The target was a response regulator transcription factor from Streptomyces, possibly a single domain of it.

Target sequence: MSQPTPEAEGEATAAPRPLTPRQRALLLLVAAGGTNASIGRALGIQPATVAGRLGLIYDWLGVPDRASALAFAIYRGEITPADLGRIYGDR

Starting nanobody, numbered sequentially along the chain like the target: QVQLQESGGGLVQPGGSLTLSCAASGYTSNILTIGWFRQAPGKENEGVAAINFVEDTTTYADSVKGRFTISRDNAKDTVYLRMNSLKPEDTAIYYCASKTISRGNPEKYNYWGQGTQVTVSS

The two are predicted to dock like this:
């Protein structure tokens, strides 16, 4: 019955859990210019549900809003320049 | 940027079964939903079934509930429509179509396949 506490110690930091496919799709829809209403229509869910799910993403990433969530997701490689290129074409 | 190809159509007797396939290629990671539609001669295009890749939900037209099942291969960008208890009224060209993440109108089906004919006849 031993459980190493050590450690946790630091070296073995938990890898950040990646965004779920649903969360990633949601941020990509934000990147495409979606409002909570338009995203809700695309996914078949209510705008309030979209807002709640975005809020959970913000909490998970430690950021306050959708612009910073998108920026941080790109920084972490969860969303790539190629993903954005697919949305906007050759821009 | 998404291409869709249907297969599996054919001639079948009433009460028979067919399974249609919709193979997606291109940039498929942007797909939100794949739906099946059908158009009989002289009639309007109608939705038959859809599977939402994000919410993992399925929907069906009332006329096919209990007879048709839409599903997705776990590892592939292929969607299936299993059609049981087929009736002459199910005779149509069947199309698959996709909604994708886009800057325009992601709630529309923007990419369409060429269609596959299903004929239910004695």
């Amino acid at each position: 019955m031993s459980q190493p506490t050590p450690e946790a110690e630091g070296e073995a930091t938990a890898a950040p859990r990646p965004l779920t496919p649903r969360q990633r799709a949601l941020l990509l829809l934000v990147a495409a210019g979606g409002t909570n209403a338009s995203i809700g229509r695309a996914l078949g869910i209510q705008p309030a549900t979209v807002a709640g799910r975005l809020g959970l993403i913000y909490d998970w990433l430690g950021v306050p809003d959708r612009a910073s969530a998108l920026a941080f997701a790109i920084y972490r490689g969860e969303i790539t320049p190629a993903d954005l290129g697919r949305i906007y074409g050759d821009r | 940027q998404v291409q869709l190809q249907e297969s599996g159509g054919g001639l079948v007797q009433p009460g028979g079964s067919l399974t249609l396939s919709c193979a997606a290629s291109g940039y498929t990671s942007n797909i939100l939903t794949i739906g099946w539609f059908r158009q009989a001669p002289g009639k309007e295009n109608e939705g038959v079934a859809a599977i939402n890749f994000v919410e993992d939900t399925t929907t069906y037209a009332d006329s096919v509930k209990g007879r048709f099942t839409i599903s997705r291969d776990n590892a592939k960008d292929t969607v299936y429509l299993r059609m049981n208890s087929l009736k002459p009224e199910d005779t149509a060209i069947y199309y698959c179509a996709s909604k994708t993440i886009s800057r325009g109108n992601p709630e529309k089906y923007n990419y369409w396949g060429q269609g596959t004919q299903v004929t239910v006849s004695s």

All structures and outcomes described here are a model's predictions, and none was verified by measurement.

## Trial 1: E55D and I101V

With the swaps E55D and I101V, the binder was predicted to form its complex with the target less readily. E55, in CDR2, had formed salt bridges with target R22 and R53 and rested against I45. I101, in CDR3, had lain among target A25, L28, L29 and I87. Both replacements were shorter, but the variant could not be placed reliably, and neither swap could be singled out. The starting design remained the incumbent.

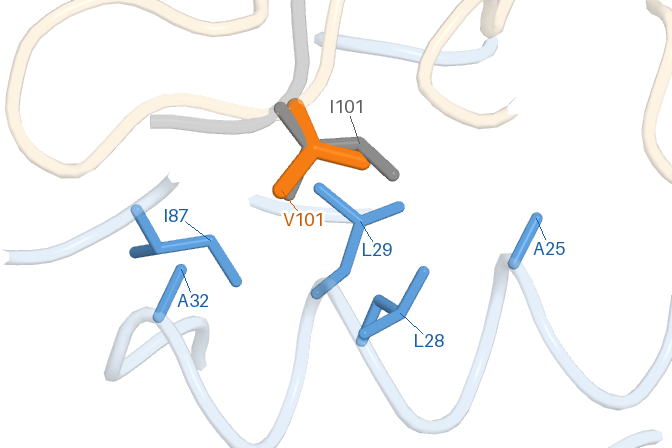
I101V near target A25, L28, L29 and I87, with the old side chain gray, the new one orange and target residues blue. Each close-up shows one of several predicted models, with close polar atoms joined by dashes; the text counts only contacts that most of the models share.

## Trial 2: L32F and V54I

Upon L32F and V54I, the modelled complex formed more readily. In CDR1, L32 had touched target L29, whereas F32 also reached A42 and L43. In CDR2, I54 kept valine's contacts with target A25 and L43 but no longer leaned on R22. Binder Y27 and N52 lost hydrogen bonds, while K99 gained one to the target's A42 backbone. Fuller coverage of a nonpolar patch probably helped, though the credit belonged to the pair. Both swaps were carried forward.

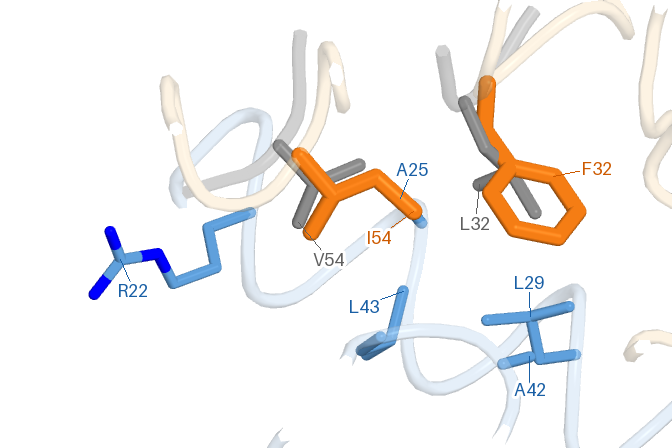
L32F and V54I beside target R22, A25, L29, A42 and L43.

## Trial 3: R103Y and E107F

Entry — R103Y and E107F, both in CDR3: a predicted regression from the incumbent. R103 had lain against target Y88 and hydrogen-bonded to its backbone; Y103 met R86 instead. F107 exchanged a salt bridge with target R41 for contacts around L29, A32 and I39. The pose shifted and binder I101 lost target L29, so the ring may have disturbed the existing fit. Neither swap was kept.

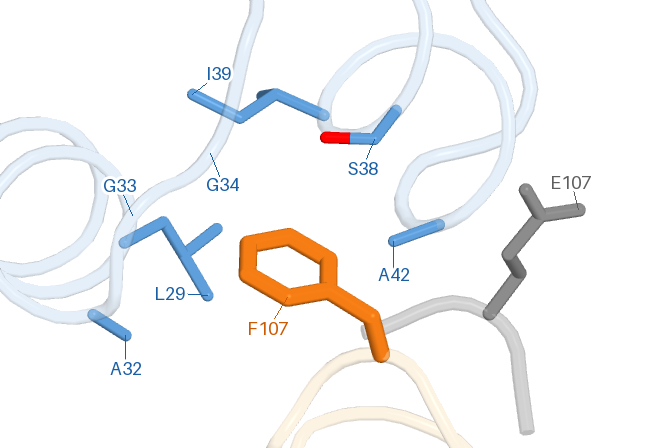
E107F among target L29, A32, S38, I39 and A42.

## Trial 4: R103I

If the binder carried R103I, its complex was expected to form about as readily. Isoleucine removed a positive charge near target R91, touched A32, I87 and Y88, and made a backbone hydrogen bond with I87 in place of the bond to Y88. The gains and losses apparently balanced, and the incumbent kept R103.

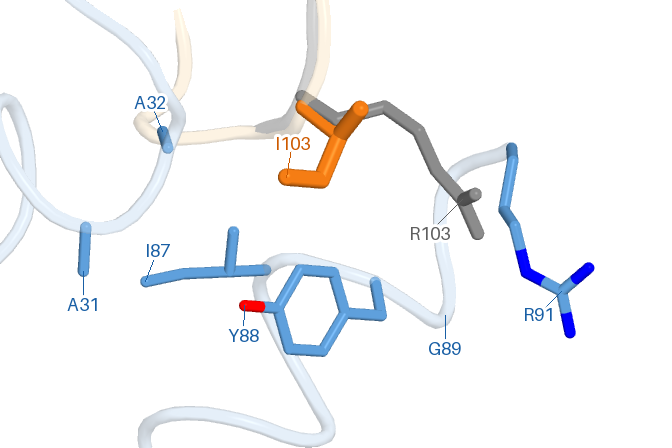
R103I near target A32, I87, Y88 and R91.

## Trial 5: E107P

Upon E107P, the predicted complex formed far less readily. Glutamate had lain against target R41 and A42, pairing with the arginine's charge. Proline could not supply that charge and may also have distorted CDR3, but the variant's placement was too uncertain to tell. The swap was dropped.

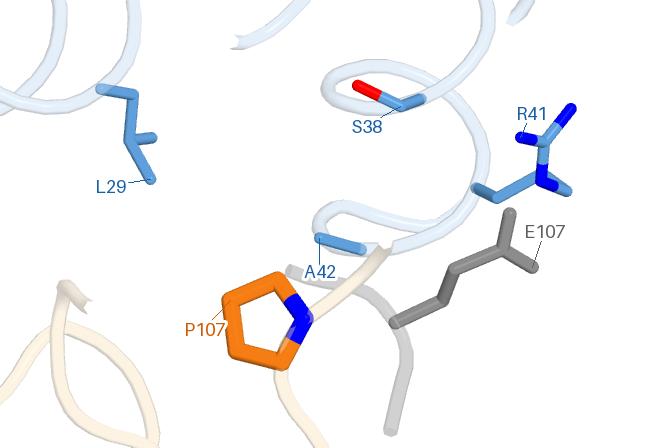
E107P with target L29, S38, R41 and A42.

## Trial 6: E107Y

Entry — E107Y: a large predicted regression. Tyrosine hydrogen-bonded to the backbone of target L29 and G34 and touched A32, S38, I39 and A42. However, the R41 salt bridge disappeared, as did the bond from binder K99 to target A42. Every replacement tried here had removed the negative charge, suggesting that it mattered more than broader contact. E107 stayed.

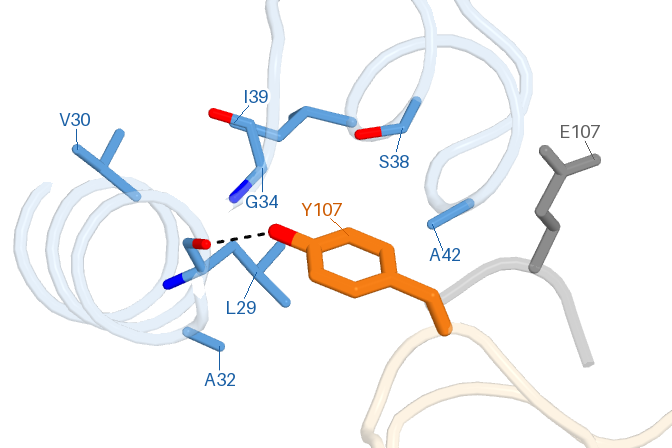
E107Y among target L29, A32, G34, S38, I39 and A42.

## Trial 7: N30F

With N30F in CDR1, the complex was expected to form more readily. Asparagine had touched target R86 and hydrogen-bonded to its backbone. Phenylalanine gave up that bond but lay against target L28, D83, R86 and I87. Covering the nonpolar L28 and I87 probably outweighed the lost polar contact. This variant became the incumbent.

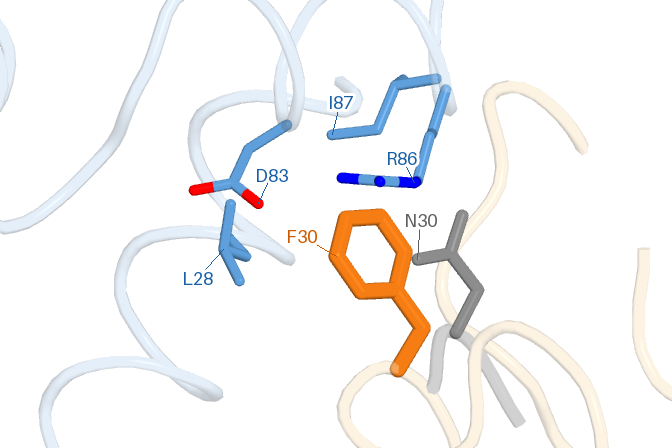
N30F beside target L28, D83, R86 and I87.

## Trial 8: I54Y

Upon I54Y, the modelled complex formed less readily. Both residues hydrogen-bonded through their backbone to target R22, but isoleucine touched A25 and L43, whereas tyrosine touched R22 and A25. Binder N52 gained a bond to the target's L43 backbone. Even so, the ring seemed a poorer fit than a branched side chain, and I54 stayed.

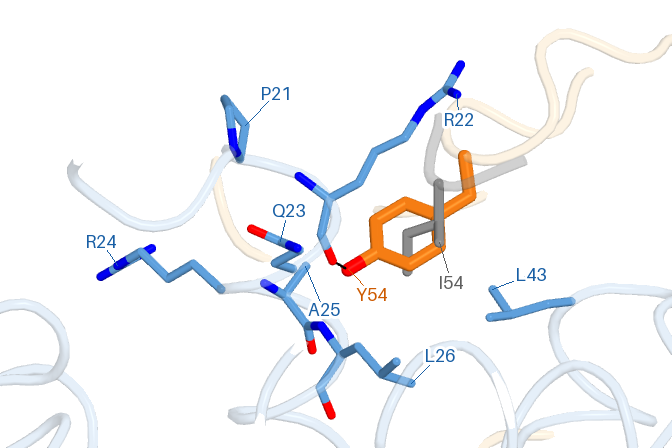
I54Y near target R22, A25 and L43.

## Trial 9: I54Y and S102I

Entry — I54Y with S102I: a large predicted regression. This time Y54 reached target L43 but missed A25. In CDR3, S102 had only grazed target A32 and I87, and I102 merely brushed R86. Binder F32, K99 and R103 also lost contacts. The setback exceeded that of I54Y alone, so I102 probably added to the cost in this setting. Both swaps were dropped.

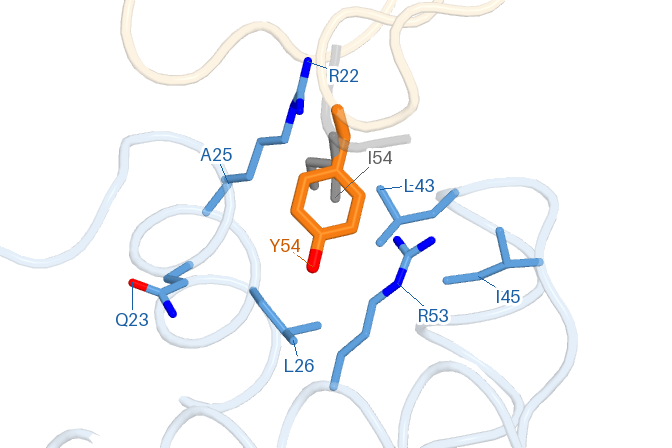
I54Y with target R22, A25, L43 and I45.

## Trial 10: I101Y and S102G

If the binder carried I101Y and S102G, its complex was predicted to form far less readily. Y101 kept target A25, L28 and L29 but lost I87, while G102 stayed as peripheral as serine. The ring may have fitted poorly, or glycine may have loosened CDR3; the trial could not separate these. The incumbent stood.

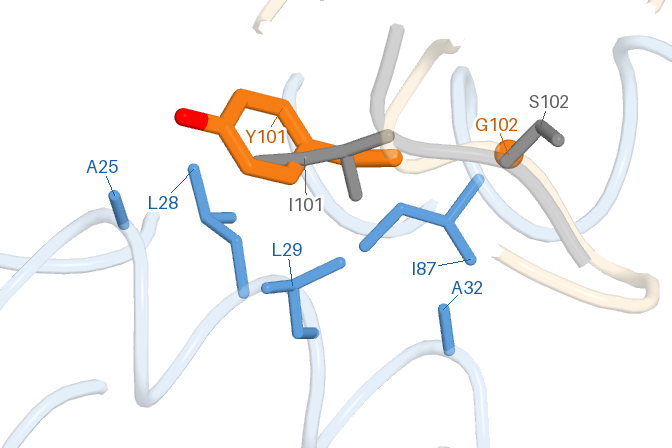
I101Y and S102G near target A25, L28, L29, A32 and I87.

## Trial 11: S29W

Upon S29W in CDR1, the computed complex formed far less readily. Serine had scarcely reached target R24, and tryptophan lay against it with no other contact lost. The contacts did not explain so large a drop, though a bulky ring may have been ill suited to this charged spot. The swap was dropped.

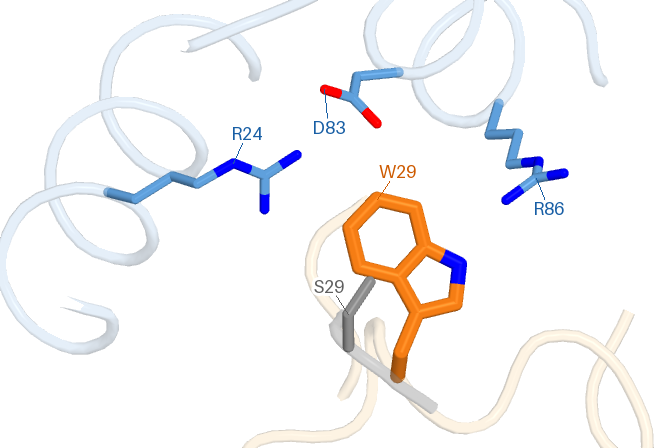
S29W beside target R24, D83 and R86.

## Trial 12: S29D

Entry — S29D: a predicted improvement on the incumbent. Where serine had made only glancing contact, aspartate formed salt bridges with target R24 and R86. Their attraction apparently outweighed repulsion from the nearby target D83. Set beside tryptophan, this suggested that the site rewarded complementary charge over bulk. D29 was carried forward.

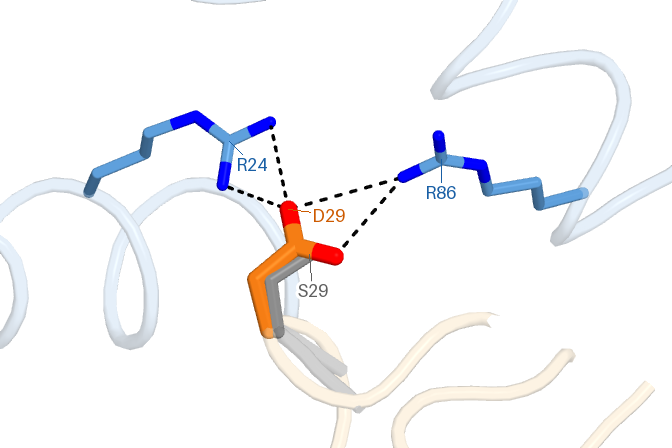
S29D with target R24 and R86.

## Trial 13: E55W

With E55W, the complex was expected to form far less readily. Glutamate had rested against target I45 and formed a salt bridge with R53. The tryptophan variant had no dependable placement. Since the aspartate variant had also fared worse, albeit with a second swap, both charge and reach may have mattered here. E55 stayed.

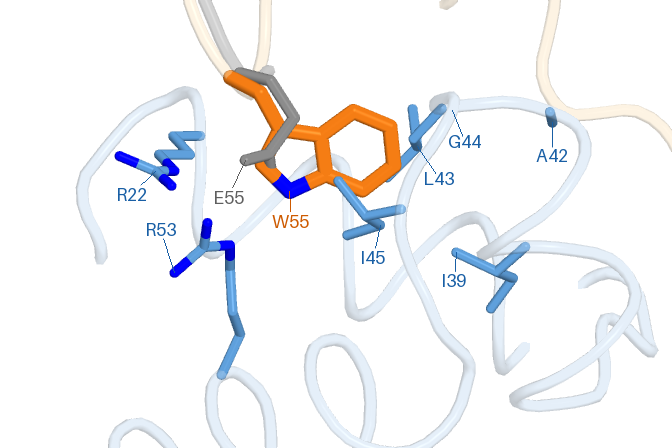
E55W, laid onto the earlier design's pose, near target R22, L43, I45 and R53.

## Trial 14: N52S

Upon N52S in CDR2, the modelled complex formed about as readily. Asparagine had only skimmed target A42 and L43, and serine skimmed L43. Exchanging small polar residues at the margin seemed to matter little, and the incumbent was retained.

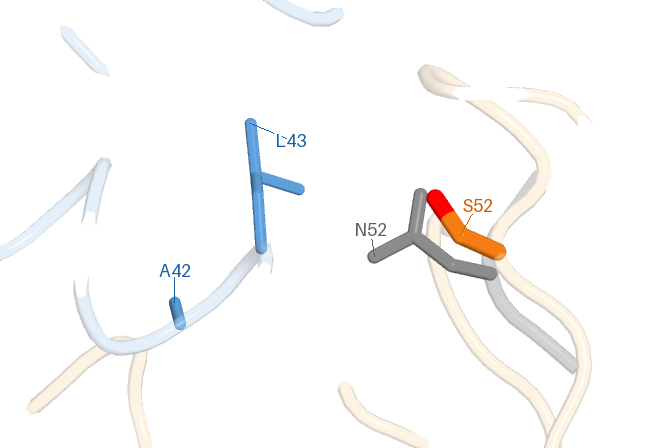
N52S beside target A42 and L43.

## Trial 15: F30Q and P106N

Entry — F30Q with P106N: a large predicted regression. Q30 hydrogen-bonded to the target's D83 backbone and touched R86, but left L28 and I87. In CDR3, P106 had rested on target S38 and A42, whereas N106 met L29. Binder R103 also lost a salt bridge it had by then formed with target D90. Losing the ring's nonpolar contacts plausibly hurt, though removing proline could have contributed. Neither swap was kept.

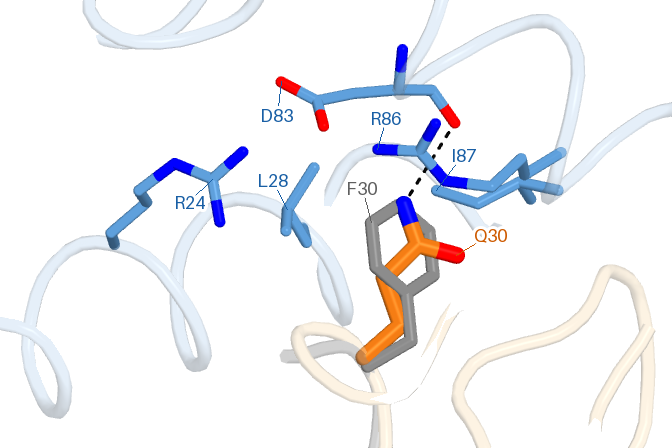
F30Q near target L28, D83, R86 and I87.

## Trial 16: I54G

If the binder carried I54G, its complex was predicted to form far less readily. Glycine lost target A25 and L43 and the hydrogen bond to R22, which it now hardly reached. Binder E55 lost target I45, and binder R103 lost Y88 and D90. Isoleucine probably both filled space and steadied CDR2, and it was retained.

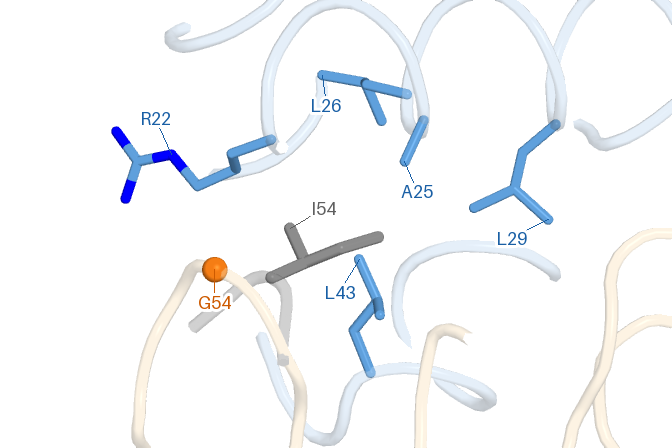
I54G with target R22, A25, L29 and L43.

## Trial 17: I101V

Upon I101V alone, the computed complex formed less readily. Valine kept target L28, L29 and I87 but fell short of A25. New hydrogen bonds from binder N52 and G104 did not compensate. Isoleucine's extra carbon appeared to complete the fit, so I101 stayed.

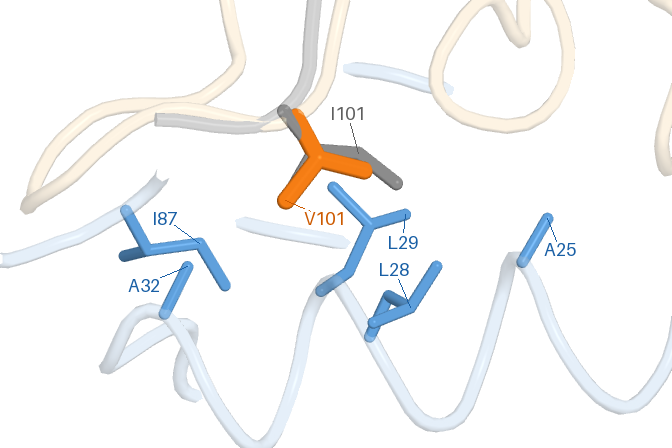
I101V among target A25, L28, L29 and I87.

## Trial 18: F30N and I54V

Entry — F30N with I54V, both returns to starting residues: a large predicted regression. N30 only brushed target R86, leaving L28, D83 and I87, and V54 touched R22 and L43 but missed A25. Binder D29 lost both its salt bridges, hinting that they depended on the surrounding nonpolar fit. The incumbent stood.

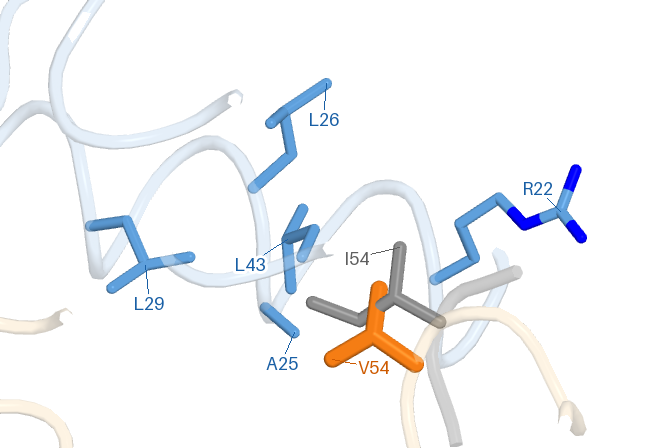
I54V near target R22, A25 and L43.

## Trial 19: S102I and P106D

With S102I and P106D, the complex was expected to form far less readily. I102, like serine, hardly met target A32 and I87. D106 left target S38 and A42 for L29, and binder D29 lost its bridge to target R86. A charge against leucine and the loss of proline's rigidity were plausible costs, but neither swap was isolated. Both were dropped.

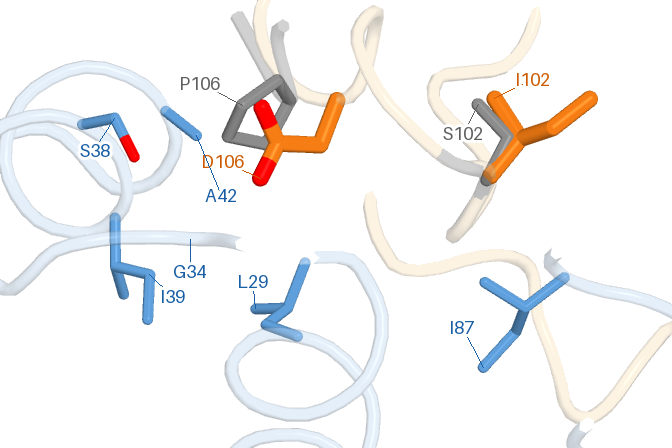
S102I and P106D near target L29, S38, A42 and I87.

## The resulting design

The best design came from trial 12 and carried S29D, N30F, L32F and V54I. It was predicted to bind far better than the start, with a confidently modelled interface.

Final sequence: QVQLQESGGGLVQPGGSLTLSCAASGYTDFIFTIGWFRQAPGKENEGVAAINFIEDTTTYADSVKGRFTISRDNAKDTVYLRMNSLKPEDTAIYYCASKTISRGNPEKYNYWGQGTQVTVSS

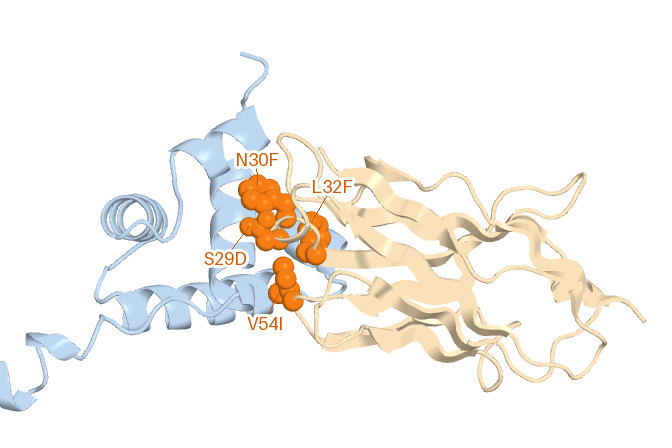
The whole final complex, with the target pale blue, the binder pale orange and side chains that differ from the start as orange spheres.

## What the target wanted

The predictions favored close nonpolar coverage of the target's helices. Binder F30 covered target L28 and I87, and F32, introduced together with I54, covered L29, A42 and L43. Isoleucine suited binder position 54, against target A25 and L43, and position 101, against A25, L28, L29 and I87. Designs with smaller residues or tyrosine at either position fared worse.

Around this patch, the predictions favored acidic side chains facing the target's arginines: binder D29 with R24 and R86, E55 with R53, and E107 with R41. Binder positions 52 and 103 tolerated the single swaps tried. S102 and P106 seemed best left alone, although they were changed only in paired swaps.

The predictions argued against large aromatics at binder positions 29, 55 and 107, polar residues at 30, glycine at 54 and proline at 107. Added contact appeared to help when its chemistry and size matched the site and the salt bridges were preserved.